Q: The target is futalosine hydrolase from Sphingobacterium: MNILVVAATKEEIVHSIPFLEENDVPYLISGVGMVSTTYTLTKALQTNKPDLLIQVGIGGILDTNAALGAVYQIETDEIFELGAEDRKNFISIEQLGFGKHRFTGRAPLLSKRLPEVPKAHGITVNKVHGSEESISRLLSRYNQPVVESMEGSALFFVSEQEQIPALQYRAISNYIEPRNKEMWQIGLAVKNINVFLRELLVHLL

The starting minibinder is: GEEELAEKLRQILEKARSAKNPREFFEALVEYSLFAAATGVGGSNASPLLKELSQQVNQALEDALDRIMKDEEEAAQ

Modelled complex:
Amino acid sequence: MNILVVAATKEEIVHSIPFLEENDVPYLISGVGMVSTTYTLTKALQTNKPDLLIQVGIGGILDTNAALGAVYQIETDEIFELGAEDRKNFISIEQLGFGKHRFTGRAPLLSKRLPEVPKAHGITVNKVHGSEESISRLLSRYNQPVVESMEGSALFFVSEQEQIPALQYRAISNYIEPRNKEMWQIGLAVKNINVFLRELLVHLL
Amino acid sequence: GEEELAEKLRQILEKARSAKNPREFFEALVEYSLFAAATGVGGSNASPLLKELSQQVNQALEDALDRIMKDEEEAAQ
Repeated sequence: MNILVVAATKEEIVHSIPFLEENDVPYLISGVGMVSTTYTLTKALQTNKPDLLIQVGIGGILDTNAALGAVYQIETDEIFELGAEDRKNFISIEQLGFGKHRFTGRAPLLSKRLPEVPKAHGITVNKVHGSEESISRLLSRYNQPVVESMEGSALFFVSEQEQIPALQYRAISNYIEPRNKEMWQIGLAVKNINVFLRELLVHLL
Repeated sequence: GEEELAEKLRQILEKARSAKNPREFFEALVEYSLFAAATGVGGSNASPLLKELSQQVNQALEDALDRIMKDEEEAAQ
């Protein structure tokens, strides 16, 4: 099974790189944001198509029950607020008839069972939520764990377009809340997602 | 109740503290991730006792990871 590991930044997989290189597992540093990720991933896939894409990273969560550092599987991911405003209403690009904004990717066919981790819906944003008003709107829209990233929907979009299976995992670095960066646990999340990736690959390979 | 949640966290804490290799670390991390998500023990609304135990689990996981990464780094040289 040929796996391509995808991460937005080198820092998010730095602890995994020696293992990846020793085991001939390719990795792509896609850049931050859905535009960069879509471009770099699509370009990489033109030369080699793996059997499975695995994206790893960190994320913020809209769920006060979640523990910082916990690892979640992102099952679906959507481009947040891709559409139009009409007074107080938001009309998605899908409601306008111009395409999808929500993606699941292609599910892998695995002979081995994946690790059981908590699951979440992903939202991909161009601006990390940090105001009480915008967060209040998130709370009114979702009644399930929501994990925020800047690139997750791009993975699943490309997975669907190229028909290559994809998995997305994120360790929780912060809560989605107003101006509380002092409580962010980036180092913990990065460390946890790196060892999770290594053991996931040991299990799959 | 709170006492049952605390007992479970202490069990996970012992697993994290005793983890000697990446597999044992992985198992402790996954167990903690599932438990925290299901019960809220690590969340912002958890009791002071549960928050303290959850913080200890996170510290134990970080310590275990540092030991494991150091041991592997030394073995590779």

A: The structures and binding effects described here may be plausible, but they are predicted, not measured.

Q: I only have budget for variants that improve binding. Does S44→R qualify?

A: It qualifies; predicted binding goes up sharply. In the binder's loop, S44 makes a backbone hydrogen bond with target T64. Arginine keeps it, lies against target Y175 and forms a salt bridge with target E177. Its reach and charge apparently outweigh the loss of a hydrogen bond from binder G42 to Y175. This variant becomes the current lead.

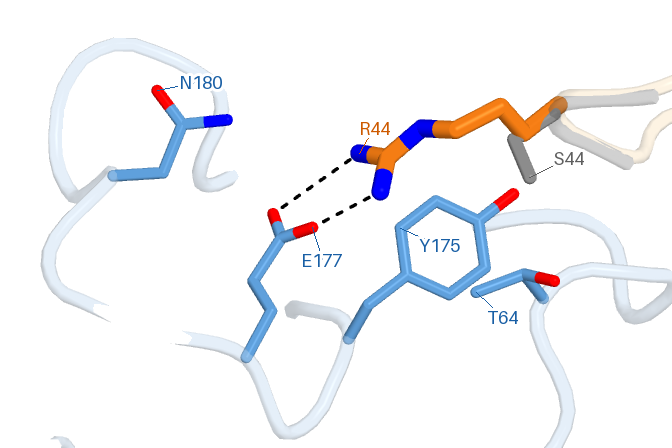
S44→R beside target T64, Y175, E177 and N180, with the old side chain gray, the new one orange and target residues blue. Dashes in these pictures mark polar contacts in a single prediction; the text goes by what most predictions agree on, which may be fewer bonds.

Q: What are P22→R, R23→Y and E62→S together likely to do to binding?

A: They are expected to diminish it greatly. In binder helix 2, P22 rests on target E199 and R23 grazes it, while E62 in helix 3 pairs with target K191. The variant has no reliable modelled placement. Losing that salt bridge may matter, but no substitution can be singled out.

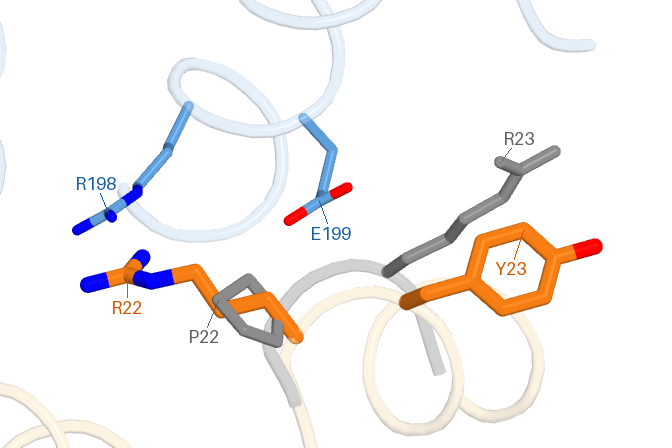
P22→R and R23→Y beside target R198 and E199.

Q: Give a verdict on F26→R: tighter, looser, or same binding?

A: Much looser, by prediction. Binder F26, in helix 2, sits against target P115, F196 and E199. With arginine, the complex cannot be modelled confidently. A charged group probably suits this largely nonpolar patch poorly.

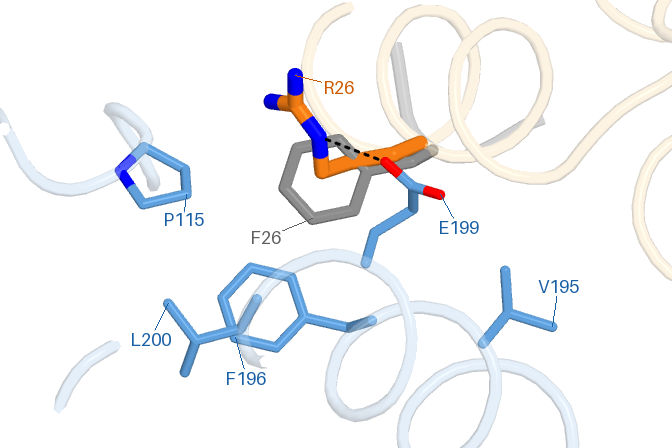
F26→R among target P115, V195, F196, E199 and L200.

Q: Tell me whether D66→N affects how the binder binds the target.

A: It seems to: predicted binding weakens greatly. Both side chains only brush target K191 from helix 3, though binder N58 loses its hydrogen bond to the backbone of target L68. Removing a negative charge near lysine may contribute, but the local contacts don't explain so large a drop.

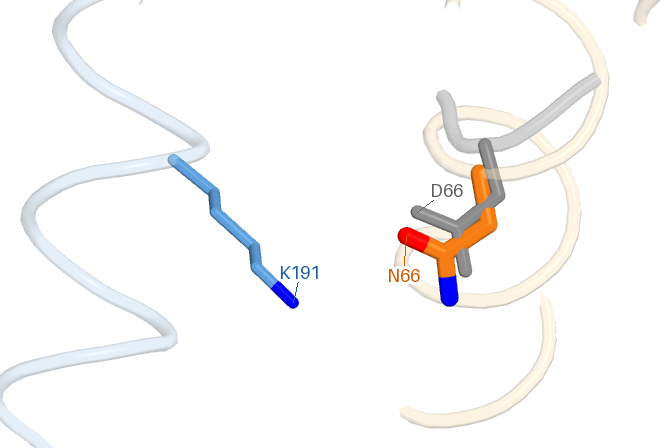
D66→N beside target K191.

Q: Does V30→E with A36→S and N58→D earn a place in my budget?

A: It doesn't; computed binding goes far down. Binder V30 nestles against target V117 and F196, whereas glutamate turns to target E116 and hydrogen-bonds to its backbone. Binder position 36 stays marginal, D58 gives up asparagine's contacts with target L68 and L188, and binder P22 and L29 lose packing too. Lost nonpolar contact is a plausible cause, though the substitutions' effects cannot be separated.

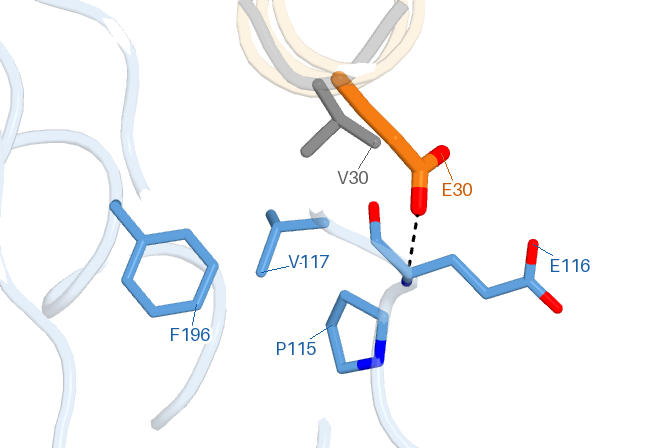
V30→E among target P115, E116, V117 and F196.

Q: What's the likely effect of combining L34→F, N58→D and L65→M?

A: The combination is predicted to diminish binding greatly. In the current lead, L34 lies along target E116, V117 and P118, N58 engages target L68 and L188, and L65 meets target K191 and V195. No dependable arrangement emerges for the variant. N58→D recurs here, which makes it a suspect without isolating it.

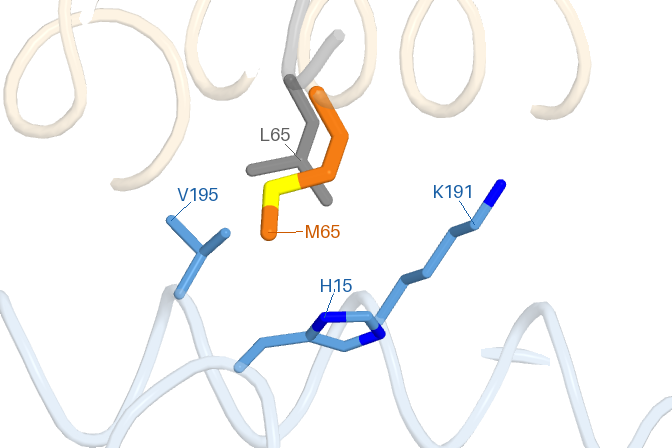
L65→M beside target H15, K191 and V195.

Q: Your verdict on G43→I, N45→H and N58→G together: tighter, looser, or the same?

A: Far looser in the prediction. Binder loop residues G43 and N45 only skim the target around T64 and N65, while glycine at binder position 58 removes a hydrogen-bonding side chain. The variant's placement is uncertain, so the loop, the helix or both could be responsible.

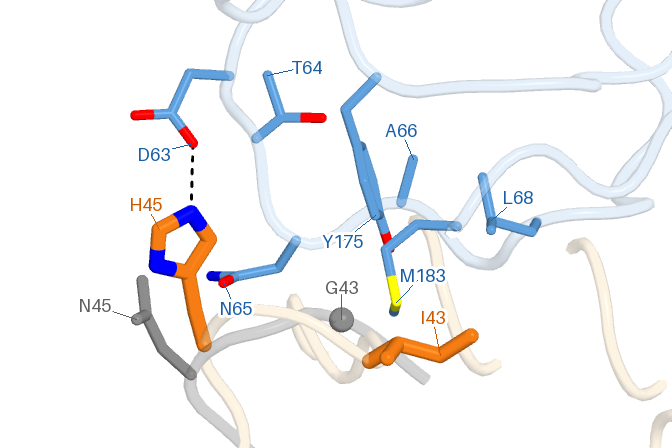
G43→I and N45→H near target T64, N65, A66 and Y175.

Q: Does G43→N alone affect binding?

A: It seems to: modelled binding weakens severely. Binder G43 makes only glancing contact with target T64, N65, A66 and Y175, yet asparagine leaves no convincing complex. The loop may need glycine's small size or unusual backbone angles, which would also fit the variant containing isoleucine.

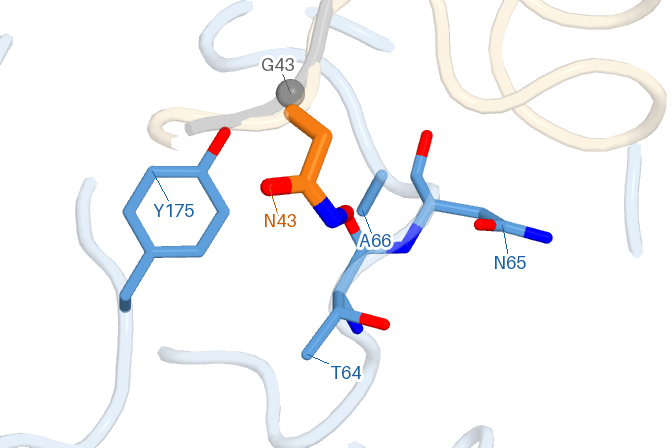
G43→N near target T64, N65, A66 and Y175.

Q: If I pay only for improvements, does L34→Y qualify?

A: It doesn't; predicted binding goes down. Leucine in binder helix 2 packs along target E116, V117 and P118, but tyrosine merely grazes E116 and P118. Although binder V30 gains contact with target P115, the rigid ring seems a poorer fit here.

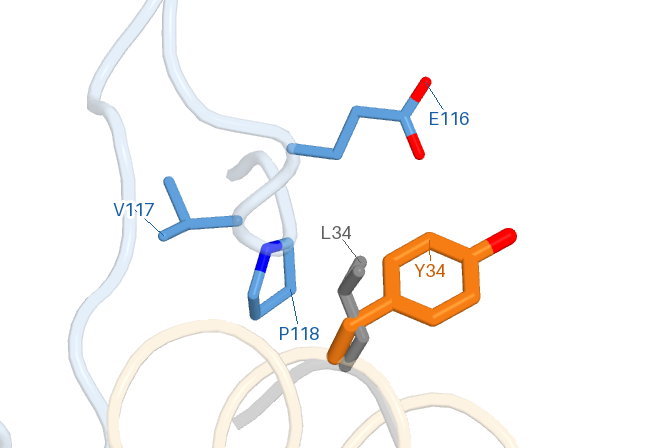
L34→Y beside target E116, V117 and P118.

Q: What's A37→T likely to do to binding?

A: It is expected to diminish it a great deal. Binder A37, in helix 2, rests on target P118. Threonine keeps that contact and adds packing and a hydrogen bond with target Y72, so the contacts don't explain the result. Its branched side chain may crowd the site or destabilize the helix.

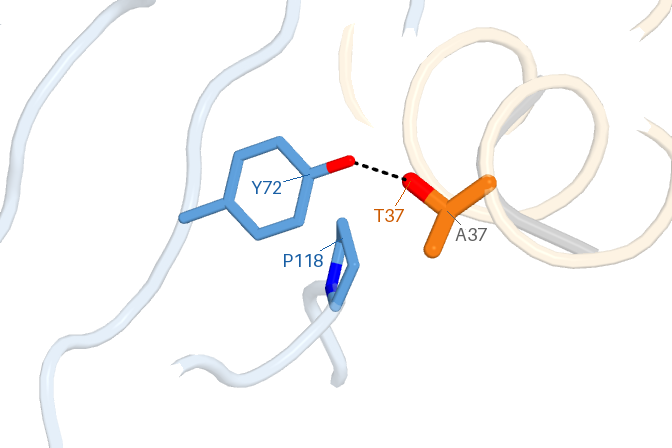
A37→T beside target Y72 and P118.

Q: Tighter, looser, or the same for S33→Q?

A: Much looser, as modelled. Binder S33, in helix 2, tucks against target A70 and P118 and hydrogen-bonds to the backbone of target V71. Glutamine only packs against V71, and binder P22 and L29 lose their packing. The longer side chain probably pushes the helix out of position.

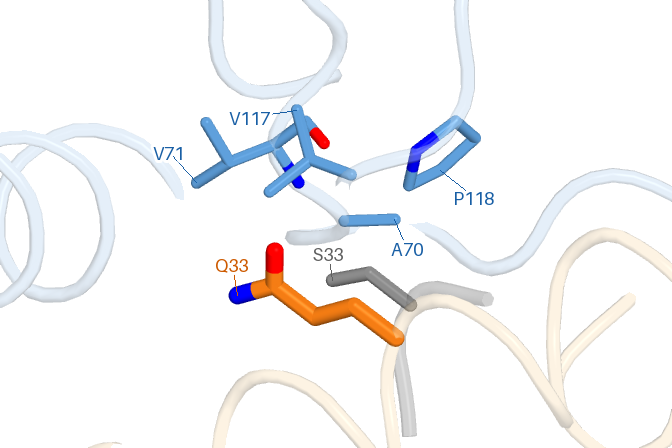
S33→Q among target A70, V71, V117 and P118.

Q: Tell me whether R44→G affects binding.

A: It seems to: computed binding weakens dramatically. Glycine cannot supply binder R44's packing on target Y175 or its salt bridge to target E177, and no trustworthy placement is found. Together with the serine comparison, this suggests the arginine side chain anchors the loop.

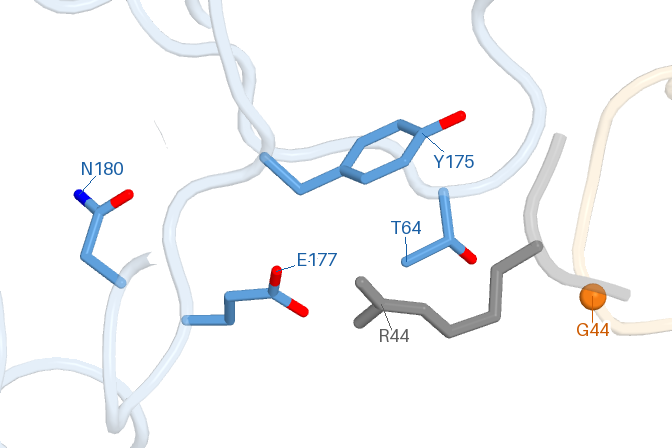
R44→G beside target T64, Y175, E177 and N180.

Q: Does F26→Y with Y32→F and E62→I qualify for my budget?

A: It doesn't; binding is expected to go down. The binder's aromatic swaps keep their partners: target P115, F196 and E199 for position 26, and target A67 for position 32. Binder I62 trades the salt bridge with target K191 for packing on target L188. That is the clearest contact change, though it may not be the cause.

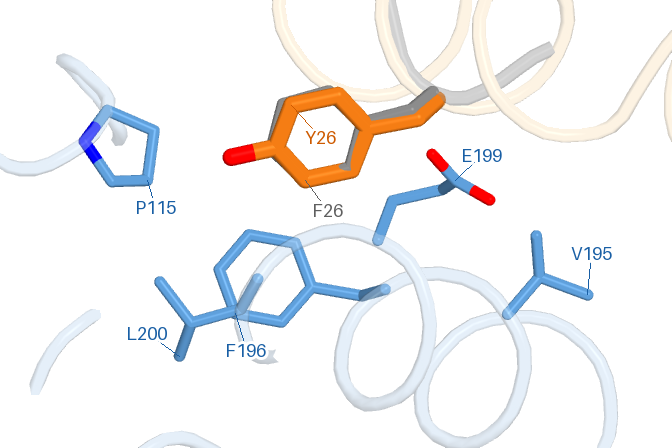
F26→Y among target P115, V195, F196, E199 and L200.

Q: What's P22→F likely to do?

A: It is predicted to enhance binding greatly. Proline in binder helix 2 reaches only target E199, while phenylalanine spreads across V195, R198 and E199 on the target helix. Binder A37 also gains packing on target Y72, and binder E62 on target L188. The broader coverage apparently outweighs losing binder M69's contact with target H15 and binder E72's salt bridge to target R198. This becomes the current lead, retaining R44.

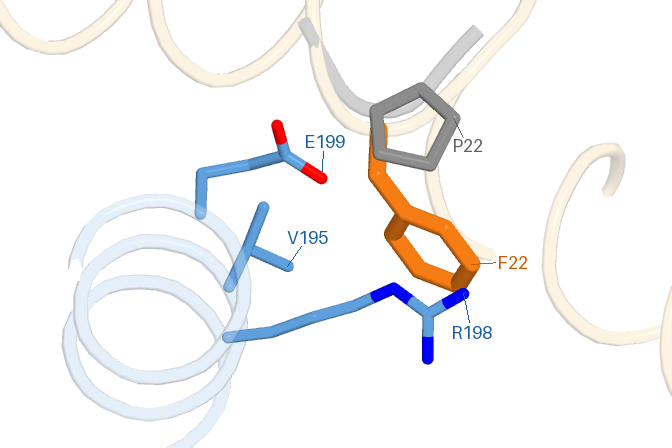
P22→F beside target V195, R198 and E199.

Q: Give a verdict on S33→N: tighter, looser, or the same?

A: Predicted to be far looser. In the current lead, S33 fits among target A70, V71 and P118 and bonds to the V71 backbone. With asparagine, the binder's position is unresolved. As with glutamine, the site appears too cramped for an amide side chain.

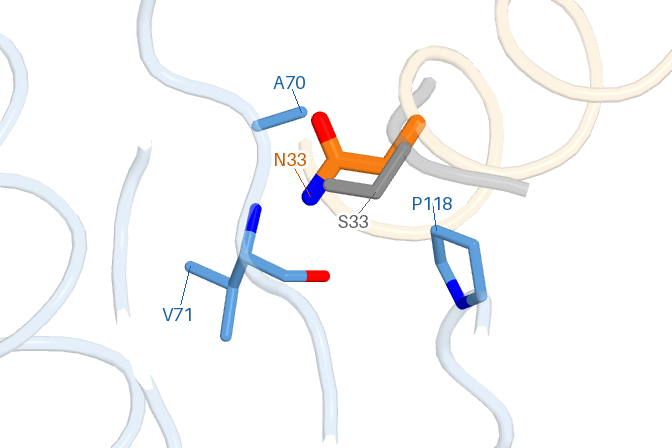
S33→N among target A70, V71 and P118.

Q: Tell me whether F25→L, L29→I and L65→H together affect binding.

A: They seem to: predicted binding improves. Binder L25 keeps the contact with target V195, and binder I29 trades target V71 for V195 while staying on N192. Binder H65 adds target H15 to the contacts with K191 and V195. Elsewhere, binder R44 gains packing on target T64, binder E62 gains packing on target K191, and binder D66 forms a salt bridge to that lysine, while binder A37 leaves target Y72. The credit belongs to the set, which joins the current lead.

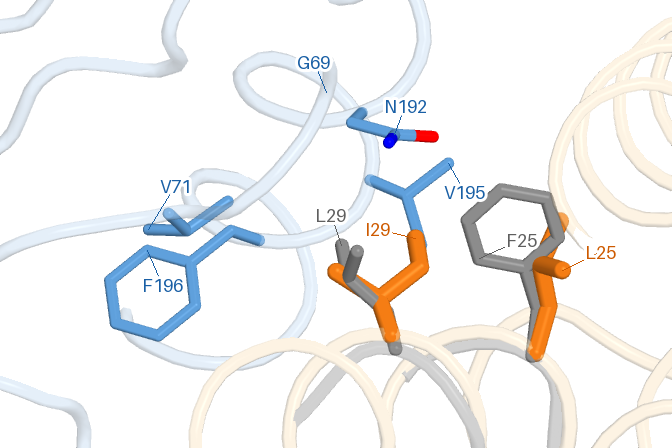
L29→I and F25→L near target V71, N192, V195 and F196.

Q: Which design ranks best overall?

A: The one carrying P22→F, F25→L, L29→I, S44→R and L65→H. It is predicted to bind far better than the start, with a confidently modelled interface in which binder M69 again meets target H15 and binder E72 again pairs with target R198.

Its sequence is: GEEELAEKLRQILEKARSAKNFRELFEAIVEYSLFAAATGVGGRNASPLLKELSQQVNQALEDAHDRIMKDEEEAAQ

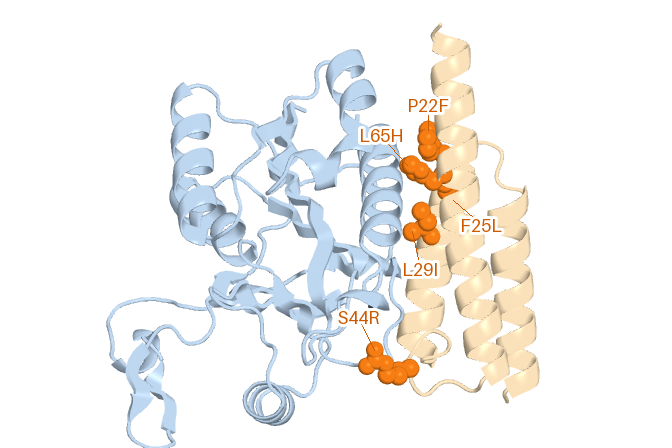
The whole final complex, with the target pale blue, the binder pale orange and side chains that differ from the start as orange spheres.

Q: What does this target want from a binder?

A: The predictions favor a largely nonpolar face on binder helix 2. Phenylalanines at 22 and 26 and aliphatic residues at 25, 29, 30 and 34 cover the target helix around V195 and F196 and the target loop from P115 to P118. They favor small residues where space looks limited: binder S33 bonding to the backbone of target V71, binder A37 against target P118, and G43 in the binder loop.

Around that face, they favor arginine at binder position 44, reaching target Y175 and E177. In helix 3, the best design keeps N58 for the backbone of target L68 and acidic residues at 62 and 66 near target K191, with H65 beside target H15, though the evidence for 58, 62 and 65 comes only from combined substitutions.

The predictions argue against enlarging binder positions 33, 37 or 43, placing tyrosine at 34, shortening R44, neutralizing D66, or putting charge at 26 and probably at 30.